# Mutations in a minibinder against a gamma-butyrobetaine hydroxylase-like domain

The binder covers two stretches of β-strand, their adjoining loops and a helix tryptophan on its target, a gamma-butyrobetaine hydroxylase-like N-terminal domain-containing protein from Lipacirellulaceae. All structures and binding effects here are computed, not measured, and may be mistaken.

Target sequence: MSIISAPRDVQALRGESVLRIVWPDREDRLAFRFARGECQCAQCVNEWTGARILDPETVPLDITIEQMELVGAYAVRIHWSDGHQSGLYTWERLRKLGEQSTSSGSAS

Starting binder, 69 residues: QSELDLLLDEIIEKEGITGVPEDETEDSISFKFYPRSEAKRRFRELFRRKGIRSYEEAKNFFKRKYGIQ

Modelled complex:
Amino acid sequence: MSIISAPRDVQALRGESVLRIVWPDREDRLAFRFARGECQCAQCVNEWTGARILDPETVPLDITIEQMELVGAYAVRIHWSDGHQSGLYTWERLRKLGEQSTSSGSAS
Amino acid sequence: QSELDLLLDEIIEKEGITGVPEDETEDSISFKFYPRSEAKRRFRELFRRKGIRSYEEAKNFFKRKYGIQ
């Protein structure tokens, strides 16, 4: 398993509605709505079947981040404005999402 | 070595936490990450700015911001 180091910066930029992540080698910007739709917690994905519970189209267009907490050295927990606060995003997962959202980082 | 120093060493060395929050604004919430020795200095500076002076206050700060006991 490759090890993804923590970023240099993690910023929720509410005025732009993006989560900005600065890695040593690149910068990624994830739209809040995209990141919220990609939540993998048990409320968003059935833990038994892996089927998506959350319909991404139900995520509010104006969704924003109200709080972020670091979890150990490997993740950030995000508290969303729709009341969802079980969203844990590992650095590995955030890197993968960033690469998915840009043509230069689509394969990792 | 003070109790606060021991807490910072535990947080940084045992938990591996080097992300230091910036002051939150209406438009942004952010963490910046540093090498471990610099992270310790940055936490001390942050605590001075926020008036966090005791072990218990520092422990509560980490509990709130990092979810650690």

Initially, the binder's second strand pairs with the target backbone, joining I29, F31 and F33 to target A12, V10 and R8. Its third helix ends against target L70. Target residues are always labelled as such, and all others belong to the binder. Each mutant is compared with its parent sequence, the best design up to that point.

## 1. D27→E, F31→W, K65→E

With D27→E, F31→W and K65→E, predicted affinity is essentially unchanged, and the parent sequence stays. W31 keeps the packing against target M68 and L70 and adds a hydrogen bond to the backbone of target M68. Positions 65 and 26 lose their bonds to target L70 and R14, respectively, so gains and losses may cancel.

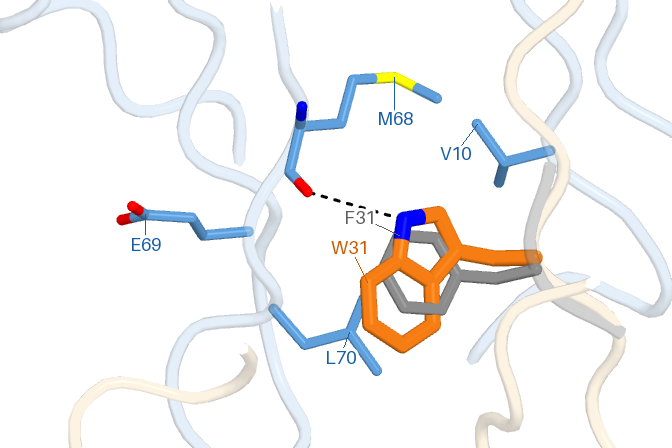
F31→W beside target V10, M68 and L70, with the old side chain gray, the new one orange and target residues blue. The close-ups each come from a single predicted structure, whose polar contacts are dashed; the text counts only contacts that most of the models share.

## 2. E15→R, E24→R, I29→L, F33→L

The mutant carrying E15→R, E24→R, I29→L and F33→L is a poorer predicted binder. Charge reversal at position 24 removes a salt bridge to target R14. F33 lies against target A6, P7, R8, V10, L70 and W91, whereas leucine packs only against the proline, suggesting that it underfills this largely hydrophobic site.

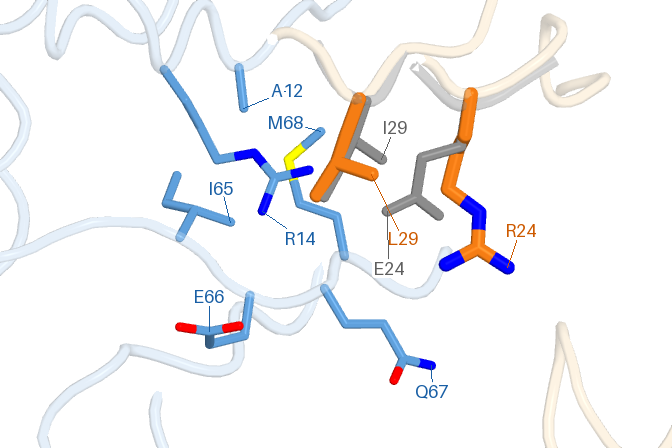
I29→L and E24→R with target R14, I65, Q67 and M68.

## 3. E24→R, I29→M, F33→Y, Y66→S

Combining E24→R, I29→M, F33→Y and Y66→S decreases predicted affinity sharply. The binder cannot be placed reliably, so new contacts offer no explanation. Serine lacks the ring that rests on target L70, and the hydroxyl of Y33 may suit its nonpolar surroundings poorly.

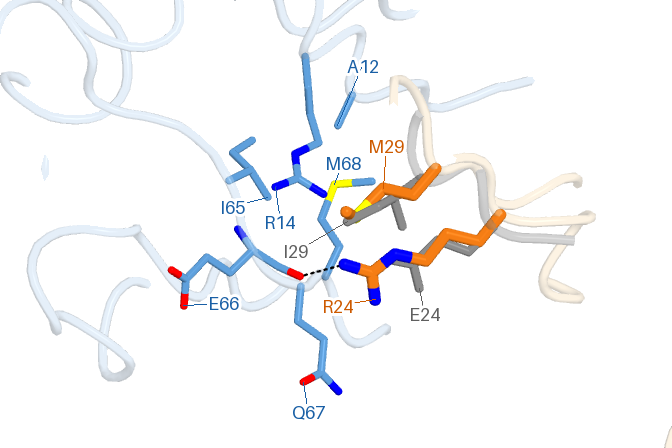
I29→M and E24→R with target A12, R14, Q67 and M68.

## 4. D27→Q, F31→W, G67→S

After D27→Q, F31→W and G67→S, the modelled interface improves, and this mutant becomes the parent sequence. Where glycine makes no lasting contact, loop residue S67 hydrogen-bonds to target E69, pairs with the backbone of target L70 and touches target V71. Positions 27 and 31 keep their contacts. Serine is thus a plausible contributor, although its effect is not isolated.

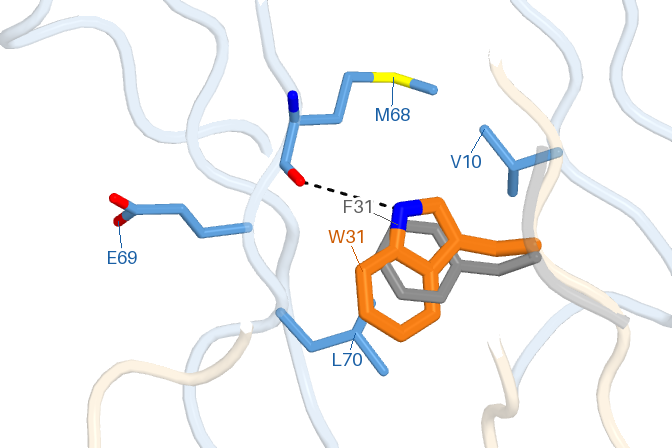
F31→W with target V10, M68, E69 and L70.

## 5. E15→P, Q27→Y, K65→I

E15→P, Q27→Y and K65→I give a mutant that is inferior by the score. Positions 27 and 65 retain their backbone bonds, but the salt bridge from E24 to target R14 disappears. Proline, which has no amide hydrogen, may also disturb the first helix.

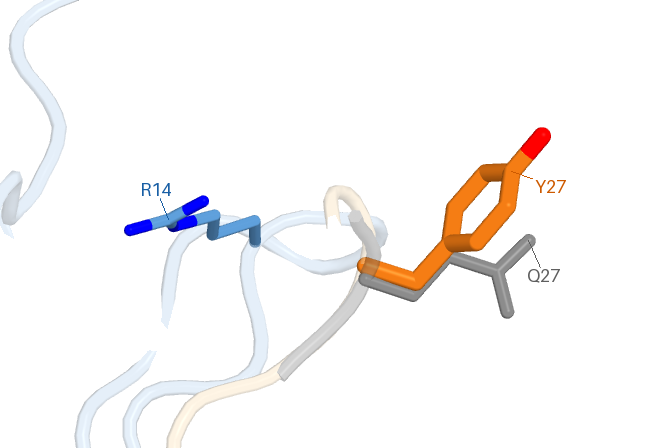
Q27→Y beside target R14.

## 6. I17→F, E26→F, F33→L

Introducing I17→F, E26→F and F33→L produces a much poorer predicted binder. F17 gains contact with target V71, and F26 makes a backbone hydrogen bond to target R14. L33 keeps its strand pairing but loses all the packing of the phenyl ring, again suggesting that backbone bonds alone are insufficient here.

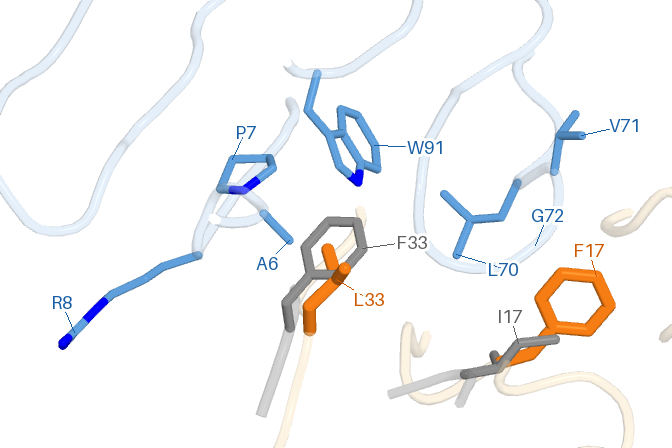
F33→L and I17→F with target P7, L70, V71, G72 and W91.

## 7. Q27→E, K32→E, F33→W, S67→N

With Q27→E, K32→E, F33→W and S67→N, predicted affinity increases, and all four are carried forward. The larger ring of W33 preserves the phenylalanine's contacts and also reaches target D9. N67 hydrogen-bonds to target R77 as well as target E69 and L70, while Y66 gains a backbone bond to target G72. These gains appear to outweigh the change at position 32, where a salt bridge to target D9 gives way to neighbouring negative charges.

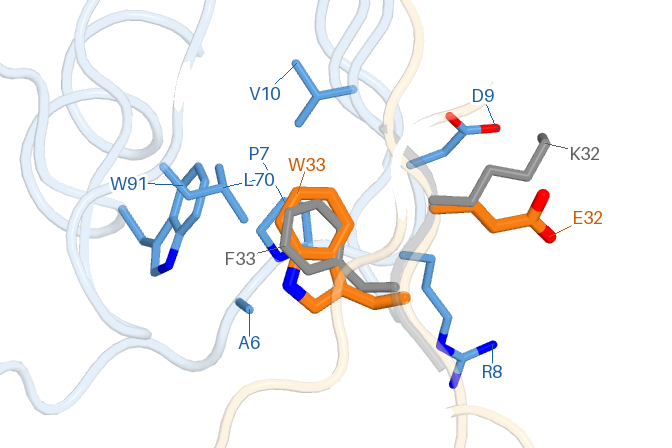
F33→W and K32→E with target P7, R8, D9, L70 and W91.

## 8. W31→F, K65→R, N67→G

Under W31→F, K65→R and N67→G, the modelled interface deteriorates greatly. F31 keeps the same partners as tryptophan, but glycine gives up the hydrogen bonds and packing of N67, and R65 loses the backbone bond to target L70. Weaker anchoring of the binder's C-terminal end is a likely cause.

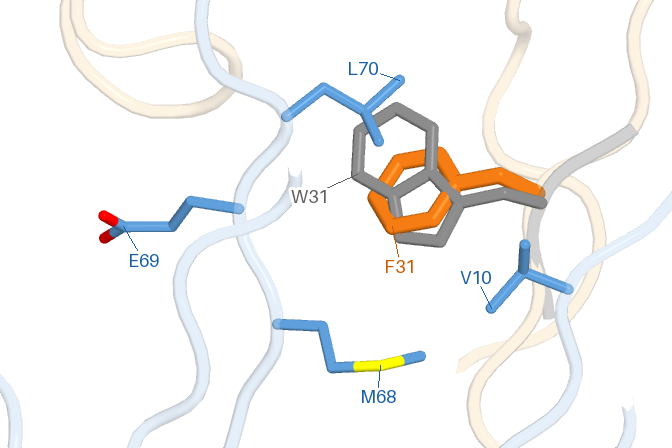
W31→F with target V10, M68, E69 and L70.

## 9. S28→I, S30→T, E32→K

The mutant with S28→I, S30→T and E32→K is superior by the score and becomes the parent sequence. Both serines only graze the target, whereas I28 lies against target L13 and T30 both packs against and hydrogen-bonds to target Q11. K32 removes the like charge near target D9, and W31 now bonds to the backbone of target M68. Isoleucine and threonine are β-branched and may also stabilize the strand.

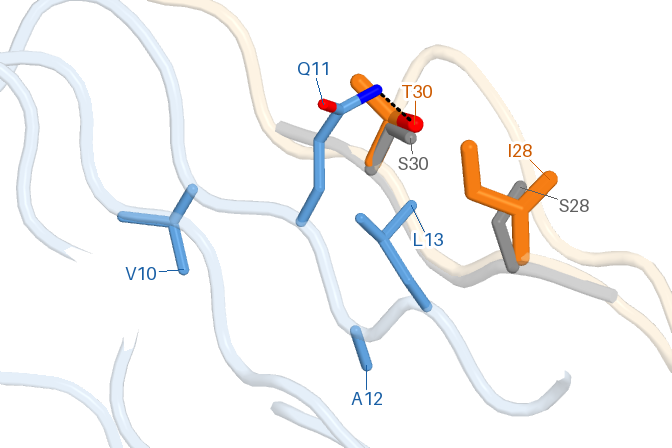
S30→T and S28→I with target Q11, A12 and L13.

## 10. I29→H, W31→M, R64→H, N67→F

I29→H, W31→M, R64→H and N67→F together decrease predicted affinity steeply. H29 no longer packs against target A12, R14 or Q67, and M31 loses target M68 and E69. F67 still touches the target but cannot make the hydrogen bonds of an amide side chain. Any of these losses could contribute.

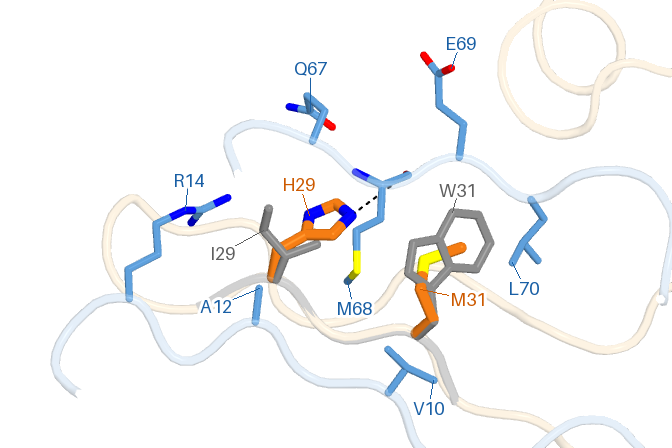
I29→H and W31→M with target A12, R14, Q67, M68 and L70.

## 11. E15→L, E26→M, I28→S, I29→T

E15→L, E26→M, I28→S and I29→T yield a poorer predicted binder. S28 gives up the packing against target L13, and M26 the bond to target R14. T29 hydrogen-bonds to that arginine but packs only against target M68. Small polar side chains seem to replace the two isoleucines poorly.

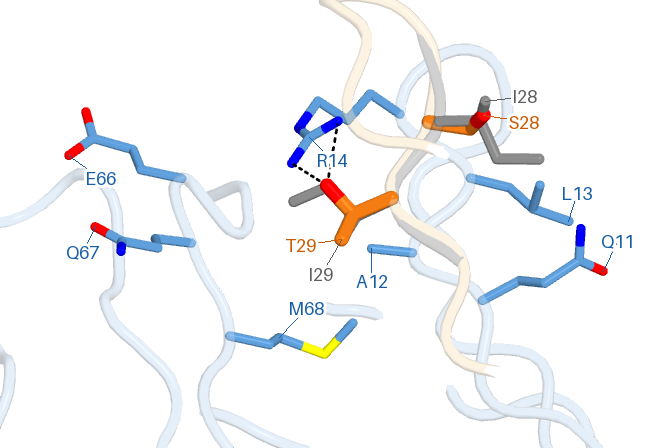
I29→T and I28→S with target A12, L13, R14 and M68.

## 12. E27→D, T30→M, K32→P, Y66→M

The combination of E27→D, T30→M, K32→P and Y66→M is far inferior by the score. No dependable bound arrangement emerges, so the cause is uncertain. A proline between W31 and W33 could distort the pairing strand, and M30 lacks the hydroxyl that threonine offers target Q11.

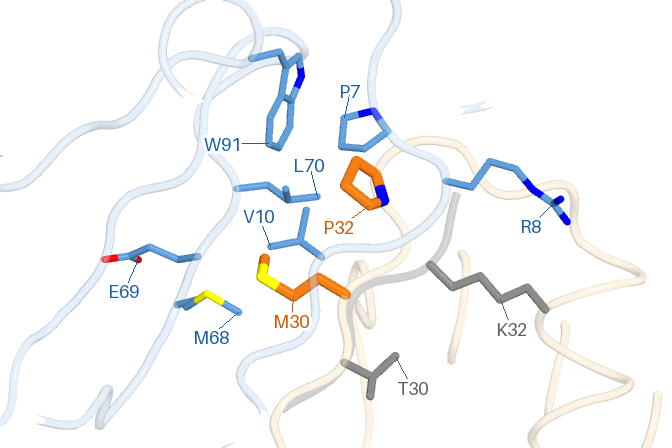
T30→M and K32→P with target R8, V10, M68 and L70.

## 13. E26→N, E27→R, Y66→L

With E26→N, E27→R and Y66→L, the modelled interface deteriorates. N26 loses the bond to target R14, and L66 still touches target L70 but no longer bonds to target G72. R27 keeps its backbone pairing, although a less acidic loop may be less attractive to target R14.

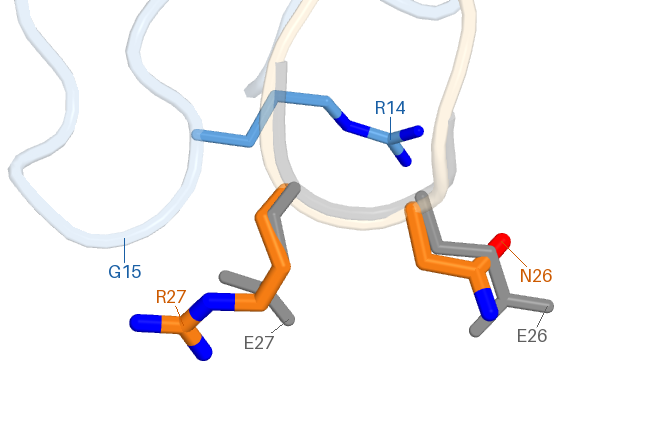
E27→R and E26→N with target R14 and G15.

## 14. E26→Y, E27→W, W31→K

E26→Y, E27→W and W31→K make a far poorer predicted binder. Its position on the target is too uncertain for contacts to be read. Lysine would put a charge against nonpolar target M68 and L70, which is probably costly, while the loop near target R14 loses two acids.

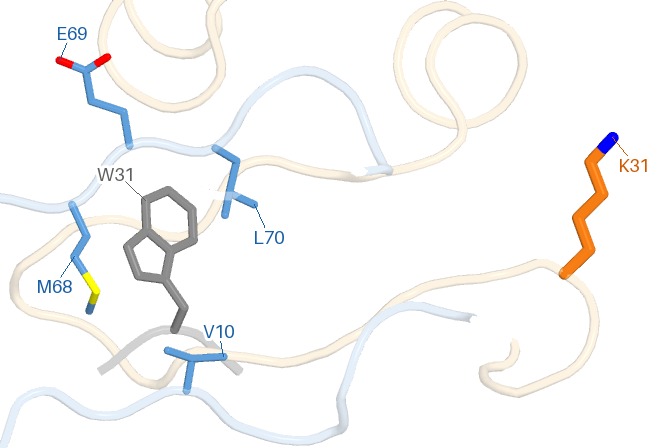
W31→K, with the mutant laid onto the parent's pose, beside target V10, M68 and L70.

## 15. G19→A, E26→F, E27→Q

Following G19→A, E26→F and E27→Q, predicted affinity decreases markedly. The mutated residues keep their contacts, and Q27 adds a bond to target G15, so local contacts do not explain the drop. Elsewhere, I17, T25 and I29 lose contacts with target A73, R14 and Q67, respectively, which may reflect a shift of the binder.

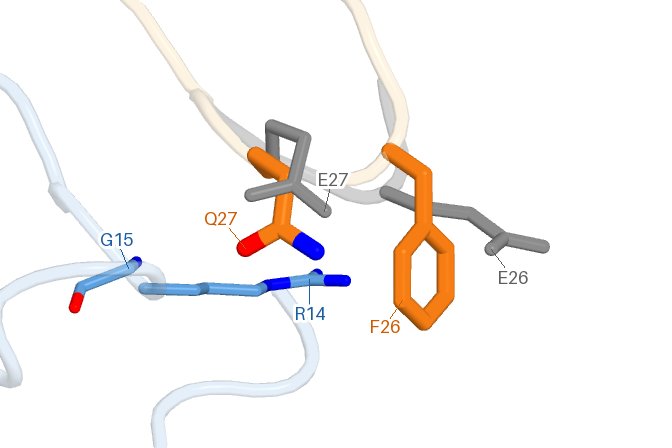
E27→Q and E26→F with target R14 and G15.

## 16. T25→S, I28→G, T30→I

The mutant bearing T25→S, I28→G and T30→I is inferior by the score. S25 preserves the backbone bond to target R14. Glycine, however, has no side chain to cover target L13 and may loosen the strand, while I30 touches target Q11 without hydrogen-bonding to it.

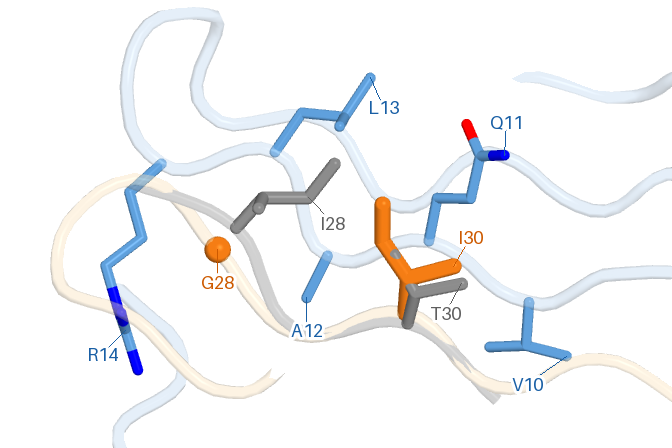
T30→I and I28→G with target Q11, A12 and L13.

## 17. E15→P, E26→A, I29→M, I68→M

Given E15→P, E26→A, I29→M and I68→M, the modelled interface deteriorates severely. The unbranched M29 reaches target I65 and E66 but leaves target M68. I17 also comes away from target G72 and A73, possibly because proline disturbs the preceding helix.

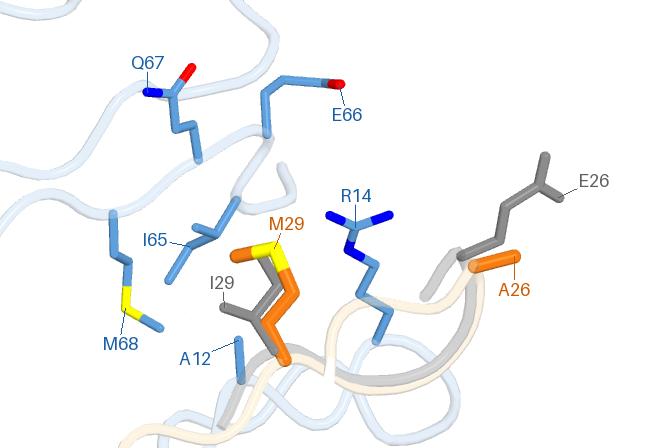
I29→M and E26→A with target R14, I65, E66 and M68.

## 18. E15→Q, D23→E, W33→Q

E15→Q, D23→E and W33→Q lead to a large decrease in predicted affinity. Positions 15 and 23 have little contact before or after. Q33 keeps the backbone bond to target R8 but loses target D9, V10, L70 and W91, consistent with this site favoring a large hydrophobic ring.

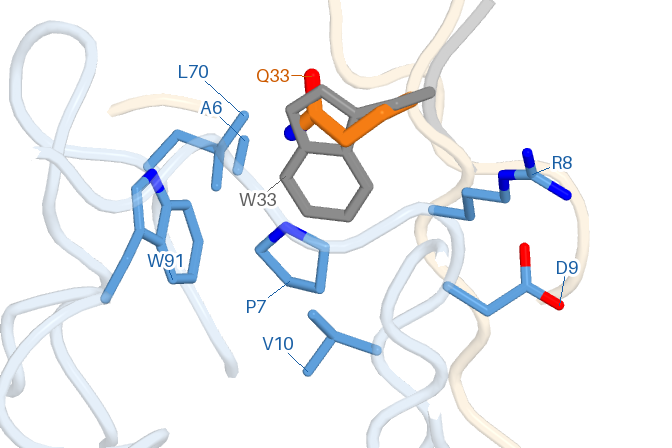
W33→Q with target P7, R8, V10, L70 and W91.

## 19. E26→V, I29→D, T30→V, R64→L

With E26→V, I29→D, T30→V and R64→L, the mutant is a much poorer predicted binder. D29 forms a salt bridge to target R14 but loses all of the isoleucine's packing, apparently an unfavorable exchange. V26 and V30 also lose hydrogen bonds to target R14 and Q11, respectively.

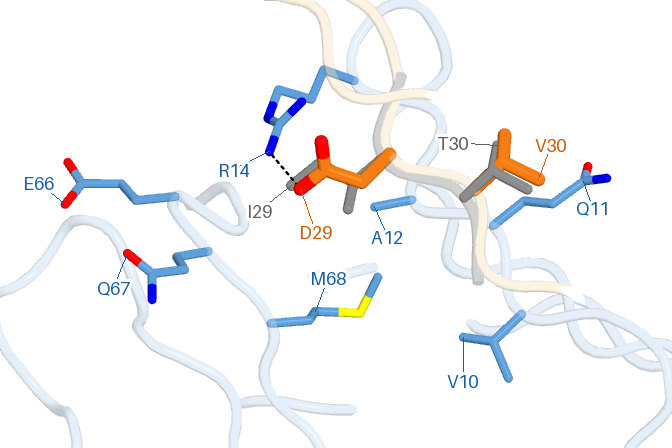
I29→D and T30→V with target Q11, R14, Q67 and M68.

## The best design and the target's preferences

Mutant 9 is the best design overall, with a confidently modelled interface and far higher predicted affinity than the starting binder. It differs from the start by D27→E, S28→I, S30→T, F31→W, F33→W and G67→N.

Final sequence: QSELDLLLDEIIEKEGITGVPEDETEEIITWKWYPRSEAKRRFRELFRRKGIRSYEEAKNFFKRKYNIQ

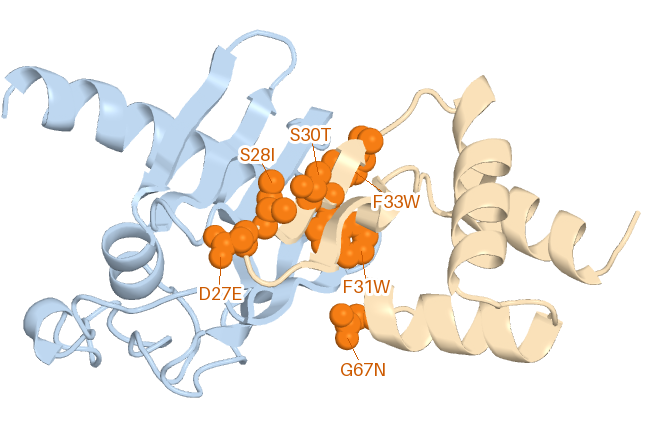
The final complex, with the target pale blue, the binder pale orange and side chains that differ from the start as orange spheres.

Because mutations always come in groups, preferences at single positions are inferences. The predictions favor a binder strand paired along target R8 to R14, with hydrophobic side chains on one face: isoleucine at 29 against target A12 and M68, an aromatic ring at 31 over target M68 and L70, and tryptophan at 33 reaching target V10, L70 and W91. On the other face, they favor isoleucine at 28 for target L13 and threonine at 30 for target Q11.

Around the strand, the favored pattern is an acidic segment at 24 to 27 near target R14, I17 against target G72 and A73, K65 and Y66 along target L70, and a small hydrogen-bonding residue, asparagine or serine, at 67 beside target E69. The predictions argue against replacing I29, putting nonaromatic residues at 31, 33 or 66, removing the acids at 24 or 26, and placing proline in the first helix or the pairing strand.